# Designing an antibody against an NtrC family response regulator

Where exposed hydrophobic side chains lie beside acidic ones, a binder must bury the former without stripping water from carboxylates it cannot partner. A largely helical site on our target, a DNA-binding NtrC family response regulator from Alphaproteobacteria, poses this problem for an antibody Fv.

Target: MMIDGKRILVVEDEFIVAAMLCDTLEDNGAVPLGPVGRVAEGLTVIAQGGIDAAVLDWNLAGEPGTPLAEALAERGIPFVIATGYGSVEAPFADRPILGKPYISANLIEKLSALF

Starting design: VH: EVQLVESGGGLVQPGGSLRLSCAASGFTLSSYFLNWVRQAPGKGLEWVGEIMSGKRGGTTHYAESVKGRFTISRDDSKNSLYLQMNSLKTEDTAVYYCARSSFTRDGGIFSYTFENPWGQGTTVTVSS VL: DIVMTQTPLSLSVTPGQPASISCKSSQSLDNLLLGSALNWVLQKPGQSPQRLIYEVSNRDSGVPDRFSGSGSGTDFTLKISRVEAEDVGVYYCMQLFNGTTFGQGTKLEIK

Predicted structure:
Amino acid sequence: MMIDGKRILVVEDEFIVAAMLCDTLEDNGAVPLGPVGRVAEGLTVIAQGGIDAAVLDWNLAGEPGTPLAEALAERGIPFVIATGYGSVEAPFADRPILGKPYISANLIEKLSALF
Amino acid sequence: EVQLVESGGGLVQPGGSLRLSCAASGFTLSSYFLNWVRQAPGKGLEWVGEIMSGKRGGTTHYAESVKGRFTISRDDSKNSLYLQMNSLKTEDTAVYYCARSSFTRDGGIFSYTFENPWGQGTTVTVSS
Amino acid sequence: DIVMTQTPLSLSVTPGQPASISCKSSQSLDNLLLGSALNWVLQKPGQSPQRLIYEVSNRDSGVPDRFSGSGSGTDFTLKISRVEAEDVGVYYCMQLFNGTTFGQGTKLEIK
């Protein structure tokens, strides 16, 4: 698998969804980091380093995902944006987007394309 | 056959403590998230909290009404779930049920659900 | 917390007649990986709760096909096409996305 052994940060404020994402990544040989559900926690984990890619929920309990996307981009860490609303503002509108509805295969495909 | 059996309920005074147990049989507890749900006399169901599987670090989440007072733990080697209740209040009077929950994957579609059966419940009465 | 609001809170039905229970959530239950994580739970008199329908519309094993669930977003419905005496009890909707919360319950009685 293209994501085998990759350390992937999961940013998701719904803790059951976050657990599901982590299980999906592990089932495909990746190493989930976090998960984190808040922007401040995410920035802390990003600053620690060791991240190969991220799955970023665009709306974290009403906070925009923009500060996390900026931190990831600044460090050259590729990421996929997950959103229920289908649009992401510039400058991140060109990132791979997982729109609803999607299945685990769609997530893995988008993440694999980052490598 | 799958079974969940709660125990440890009883009469306790306000400010007291009580520990509930849920003994599981017929399935591997470690694969499941575990939940406590309560029902006050004549009232509806209220979720108390959950503990995630050991794979997910055994992380706990609580309803606001019990946060700071109740602690959920699991011992997968004993196939058991626990609820430690401290600083009990009269509004904690209820039947307490345990229930398991899990992810299901079917054709690449995920679901998260509570599974049958639930336990039969254990009664906690907080009264002076 | 996501608030789940059921209507009606009580329902008295002649055997053989239909029944319908509405459940509304304070925020959308749709998510990125799957549809709504909305369940229907039945508590018969003197019994523990039991899951009746999971993920909006999937009947649990042994649940008669006269029970059906539907809805999306914030609006969900449980229907019983022909109520029978064994259907008496309290019906709860519940969400599992952000903590777990239940509706107030709808008591179904036979008149």

All structures and binding effects here are computed predictions, not laboratory measurements. Numbering is sequential along each chain, with antibody residues marked heavy or light.

Initially, the antibody covers target F15, I16, A19 and M20, while heavy K55, R56 and R105 meet the acidic patch of target D23, E26 and D27. Each variant is compared with its parent, the best design so far, and only improvements carry forward.

## 1. Heavy F33I/R56I, light L32I/N98K

Heavy F33I/R56I with light L32I/N98K is predicted to reduce affinity. In the parent, heavy F33 touches target I16 and A19, heavy R56 forms salt bridges with target D23 and E26, and light N98 makes a backbone hydrogen bond with target E14. Light L32 has no stable contact. The variant cannot be placed reliably, and no single edit can be blamed.

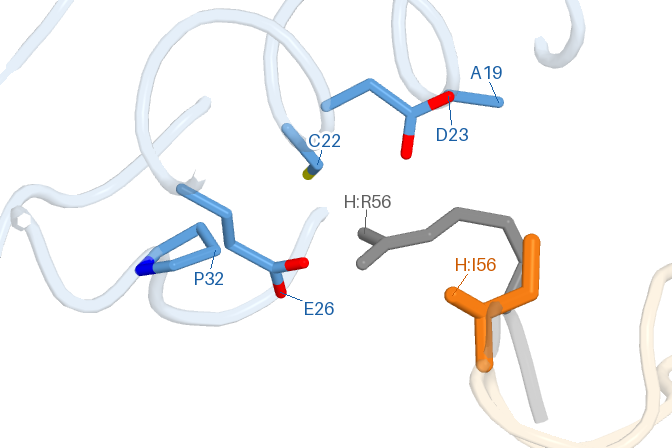
Heavy R56I overlaid on the parent's pose, with the old side chain gray, the new orange, and target A19, C22, D23 and E26 blue. The close-ups each come from a single predicted structure, whose polar contacts are dashed; the discussion ignores those that don't recur across predictions.

## 2. Heavy Y112V

Heavy Y112V weakens predicted binding. This CDR-H3 tyrosine rests against target I16, and with valine the binding geometry becomes uncertain. The shorter side chain probably cannot replace the ring's reach.

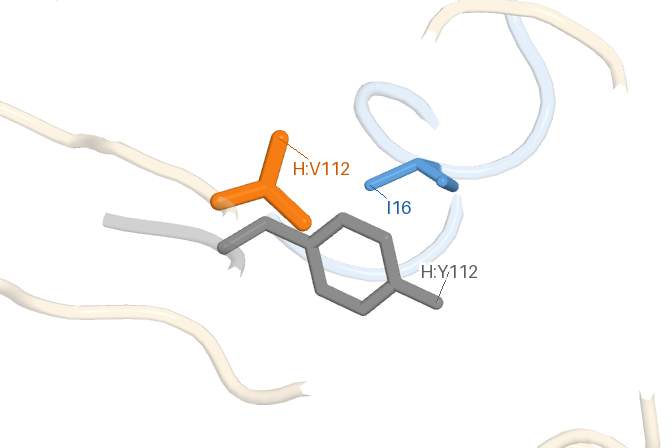
Heavy Y112V beside target I16.

## 3. Heavy R105S

Applied to the parent, heavy R105S favors modelled binding and is kept. CDR-H3 gives up its salt bridge to target D27, and serine finds no lasting partner, but heavy K55 takes over that carboxylate. The arginine may be redundant in this arrangement.

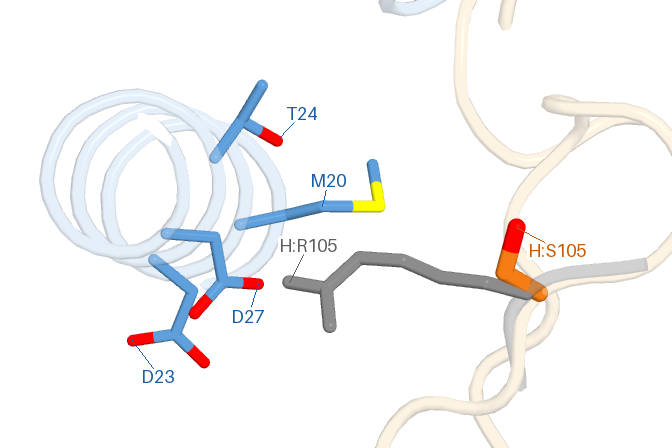
Heavy R105S near target M20, D23, T24 and D27.

## 4. Heavy R56W

If the binder takes on heavy R56W, its engagement is expected to be impaired. This CDR-H2 arginine lies against target A19 and C22 while pairing with target D23 and E26. Tryptophan brings bulk without charge, a plausible cost, though the variant yields no dependable structure to check.

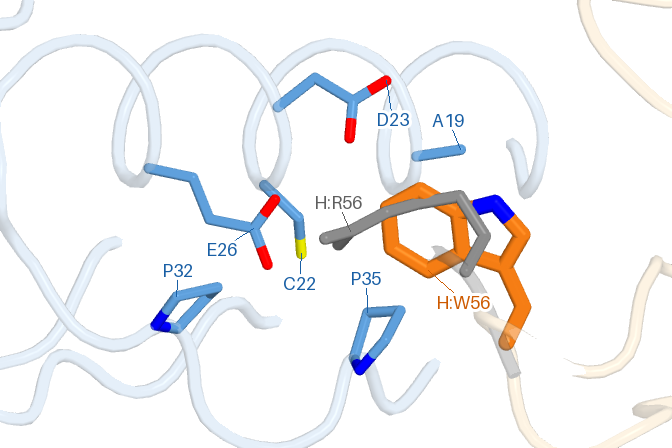
Heavy R56W near target A19, C22, D23 and E26.

## 5. Heavy R56W/F110V, light L34V/F97A

Heavy R56W/F110V with light L34V/F97A is predicted to lower affinity. Heavy W56 reaches target P35 but forfeits the salt bridges, and heavy V110 keeps target M20 but loses S104. Light V34 leaves target V17 and M20 for P101, while light A97 only grazes target E14. Lost charge pairing and thinner packing may both contribute.

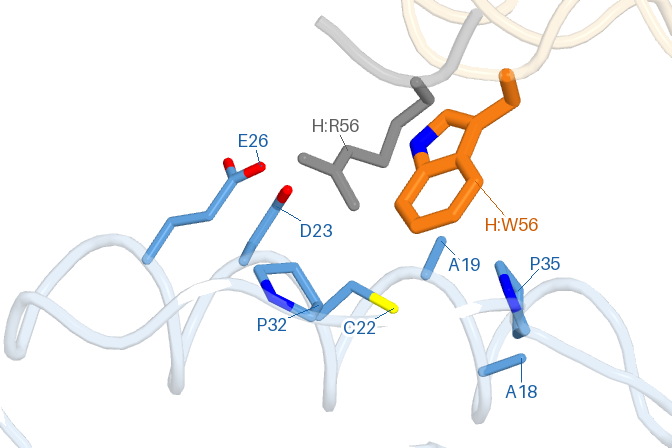
Heavy R56W with target A19, C22, D23, E26 and P35.

## 6. Light N98K

Light N98K improves computed binding and joins the parent. The CDR-L3 asparagine by now only brushes target E14 and F15. Lysine, longer and positively charged, lies against E14 and forms a salt bridge, which likely explains the gain. Heavy F110 also picks up target I103. Variant 1 included this edit, so a losing combination can conceal a useful change.

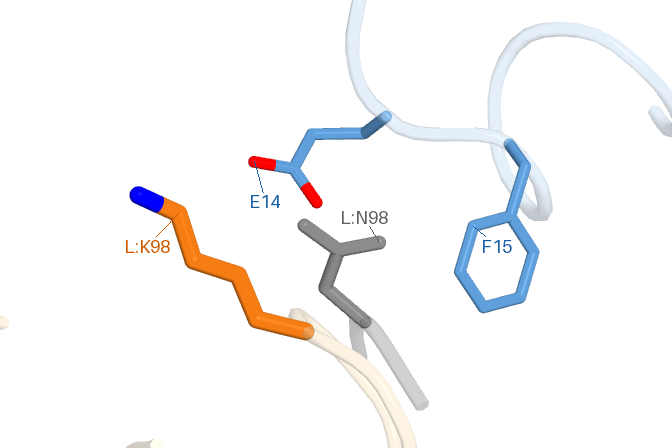
Light N98K beside target E14 and F15.

## 7. Heavy I109K/T113N, light G35I/K98N

Applied to the parent, heavy I109K/T113N with light G35I/K98N strongly disfavors predicted binding. The reversion removes the salt bridge to target E14, and heavy 109 loses its faint contact with target Y102 and I103. Heavy 113 and light 35 have no stable target contact before or after, but might alter loop shape. The antibody shifts, and responsibility cannot be apportioned.

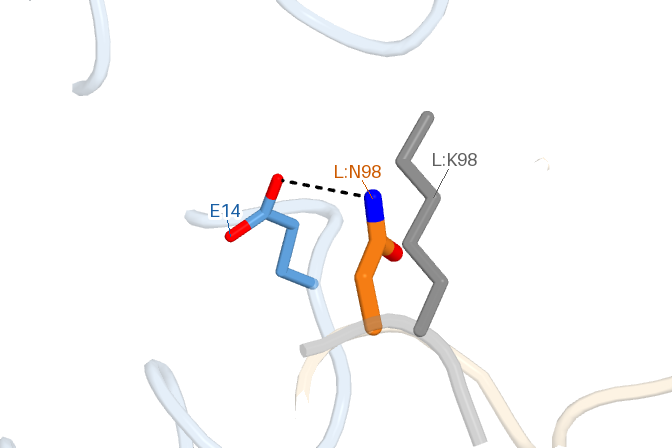
Light K98N beside target E14.

## 8. Heavy S105R/F110W

With heavy S105R/F110W, engagement is expected to suffer. Heavy 105 trades a hydrogen bond to target S104 for a glancing contact with target D27. Nearby in CDR-H3, tryptophan hydrogen-bonds to target T24 and touches M20 and D23, but abandons target I103 and S104. Light L32 and L34 also lose contacts, so the new interactions apparently fail to cover the losses.

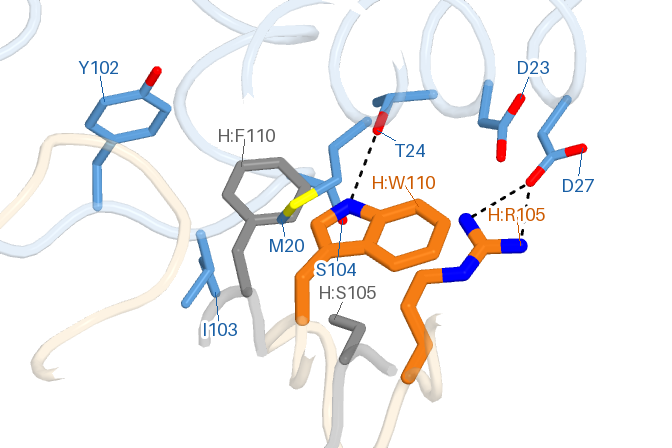
Heavy S105R/F110W among target M20, D23, T24, D27, I103 and S104.

## 9. Heavy F110W, light F97L

Heavy F110W with light F97L is predicted to roughly preserve affinity, so the parent stays. Heavy F110 covers target M20, T24, I103 and S104, whereas tryptophan here retains only M20. Light 97 remains peripheral in CDR-L3. The contacts do not explain why the loss is tolerated.

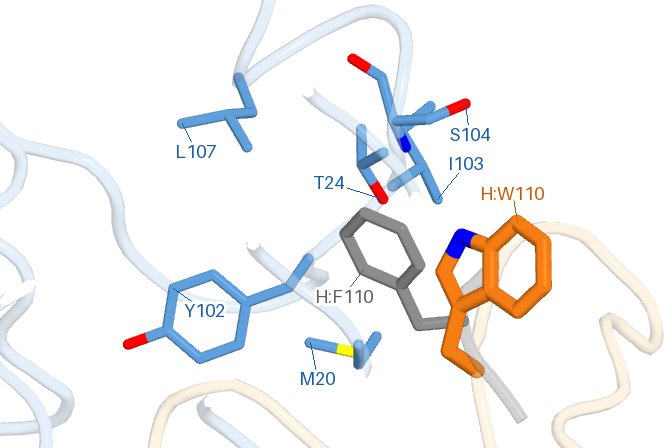
Heavy F110W near target M20, T24, I103 and S104.

## 10. Heavy F110W

Heavy F110W alone has essentially no effect on modelled binding and is not kept. The indole retains phenylalanine's contacts, adds target Y102 and L107, and hydrogen-bonds to target T24. More contact need not mean a better design. By comparison, heavy S105R looks like the liability in variant 8.

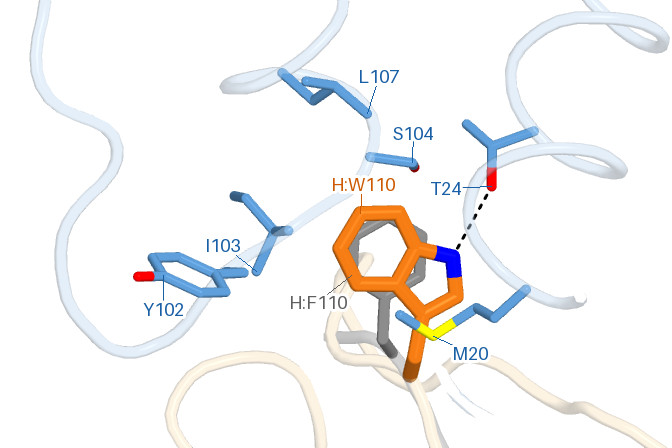
Heavy F110W with target M20, T24, Y102, I103, S104 and L107.

## 11. Heavy S105H/Y112D

Applied to the parent, heavy S105H/Y112D sharply disfavors computed binding. Serine's hydrogen bond to target S104 and tyrosine's packing against target I16 are both at stake, and no reliable complex emerges. A carboxylate should suit hydrophobic I16 poorly, especially on an acidic surface. That reading fits variant 2, though histidine may contribute.

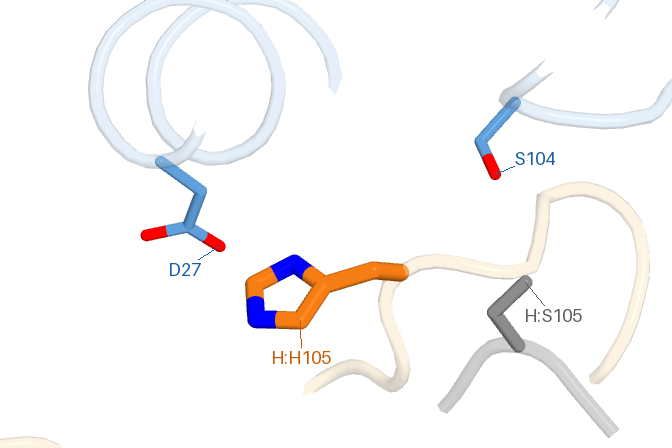
Heavy S105H overlaid on the parent's pose, near target D27 and S104.

## 12. Heavy R56Y

If the binder takes on heavy R56Y, its engagement is expected to weaken. Tyrosine keeps target A19 and hydrogen-bonds to D23, but loses target C22 and the salt bridges. The antibody shifts, with heavy K55 moving from target D27 to D23. Here a neutral hydrogen bond seems insufficient to replace charge pairing.

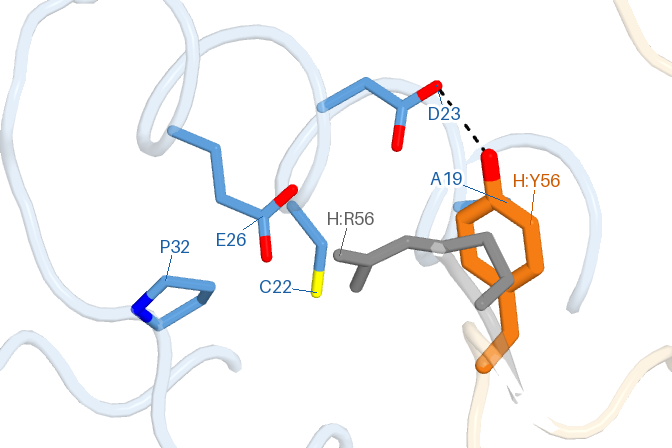
Heavy R56Y near target A19, C22, D23 and E26.

## 13. Heavy R56Y/S105R/F110W, light F97L

Heavy R56Y/S105R/F110W with light F97L is predicted to enhance affinity and becomes the parent. In a shifted pose, heavy Y56 and W110 both hydrogen-bond to target D23, the first also covering target A19 and C22, the second M20. Heavy R105 replaces heavy K55 at target D27. Heavy F33 leaves target I16 and A19 for F15, which heavy W47 also reaches, while light L97 only skims target E14.

None of these edits helped in earlier variants. Together they appear to support a different fit, for which no single edit can take credit.

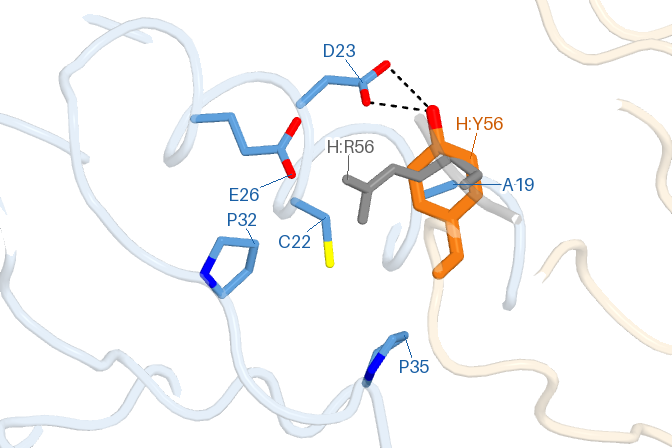
Heavy R56Y with target A19, C22, D23, E26 and P35.

## 14. Heavy W110F, light A37L

Heavy W110F with light A37L weakens predicted binding. Phenylalanine still touches target M20 and D23 but lacks the indole NH that bonds to D23. In CDR-L1, light 37 goes from no stable contact to brushing target I16. The lost hydrogen bond is a reasonable suspect, but leucine's bulk could also matter.

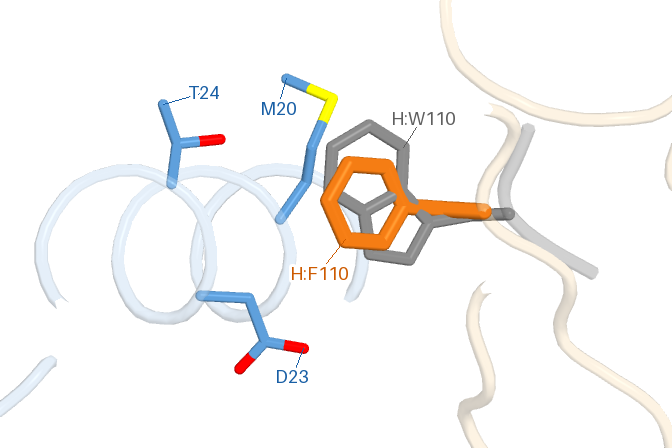
Heavy W110F beside target M20, D23 and T24.

## 15. Light K98R

Applied to the parent, light K98R is about binding-neutral in the model, so lysine stays. Lysine currently touches target E14 without a salt bridge, and arginine adds one. Either long, positive side chain seems adequate.

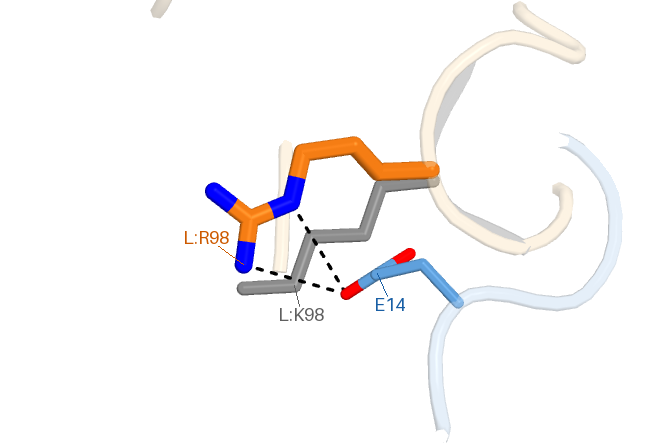
Light K98R beside target E14.

## 16. Heavy W110I

If the binder takes on heavy W110I, its engagement is expected to be greatly impaired. Isoleucine keeps target M20 but neither touches nor hydrogen-bonds to target D23, and heavy M52 and Y112 lose contacts too. This pose seems to need a broad ring here, preferably one bearing a hydrogen-bond donor.

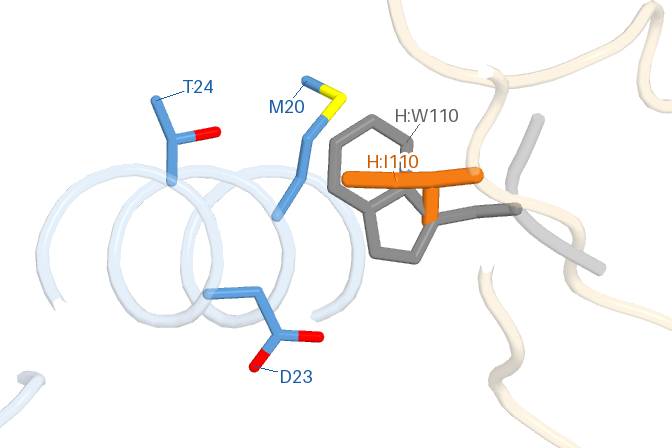
Heavy W110I beside target M20, D23 and T24.

## 17. Heavy T59A, light L32P

Heavy T59A with light L32P is predicted to raise affinity and is kept. Before and after, heavy 59 in CDR-H2 only grazes target P35, and light 32 in CDR-L1 has no stable partner. Neighboring light L33 gains target I103. Proline might preorganize that loop, but the contacts do not settle the cause.

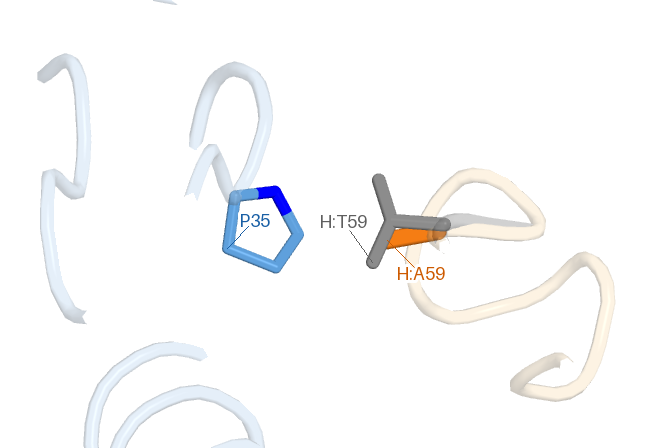
Heavy T59A beside target P35.

## What this target wants

Variant 17 is the best overall, with far better predicted binding than the start. It carries heavy R56Y/T59A/F110W and light L32P/F97L/N98K, with heavy 105 back to arginine.

Final design: VH: EVQLVESGGGLVQPGGSLRLSCAASGFTLSSYFLNWVRQAPGKGLEWVGEIMSGKYGGATHYAESVKGRFTISRDDSKNSLYLQMNSLKTEDTAVYYCARSSFTRDGGIWSYTFENPWGQGTTVTVSS VL: DIVMTQTPLSLSVTPGQPASISCKSSQSLDNPLLGSALNWVLQKPGQSPQRLIYEVSNRDSGVPDRFSGSGSGTDFTLKISRVEAEDVGVYYCMQLLKGTTFGQGTKLEIK

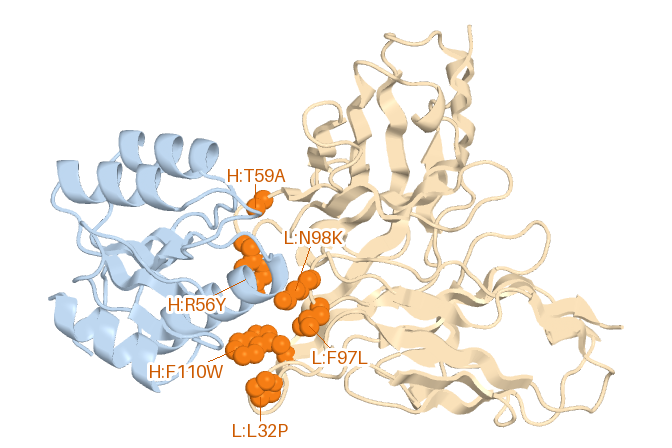
The final complex, with the target pale blue, the binder pale orange, and side chains that differ from the start as orange spheres.

The predictions favor largely aromatic and aliphatic cover for the hydrophobic center. Heavy F33, W47 and M52 help enclose target F15, while heavy F103 and Y112 and light L33 and L34 share target I16, A19 and M20.

For the acids, they favor a long, positive side chain at light 98 facing target E14, and hydrogen-bonding aromatics at heavy 56 and 110 joining heavy K55 at target D23. Heavy Y56 and W110 are favored as part of a set that includes light L97 and heavy R105, the partner of target D27. Outside that set, arginine fares better at heavy 56 and serine at heavy 105.

The predictions argue against small or acidic replacements for heavy Y112, branched aliphatic residues at heavy 110, and removing the charge at heavy 56 without supporting edits.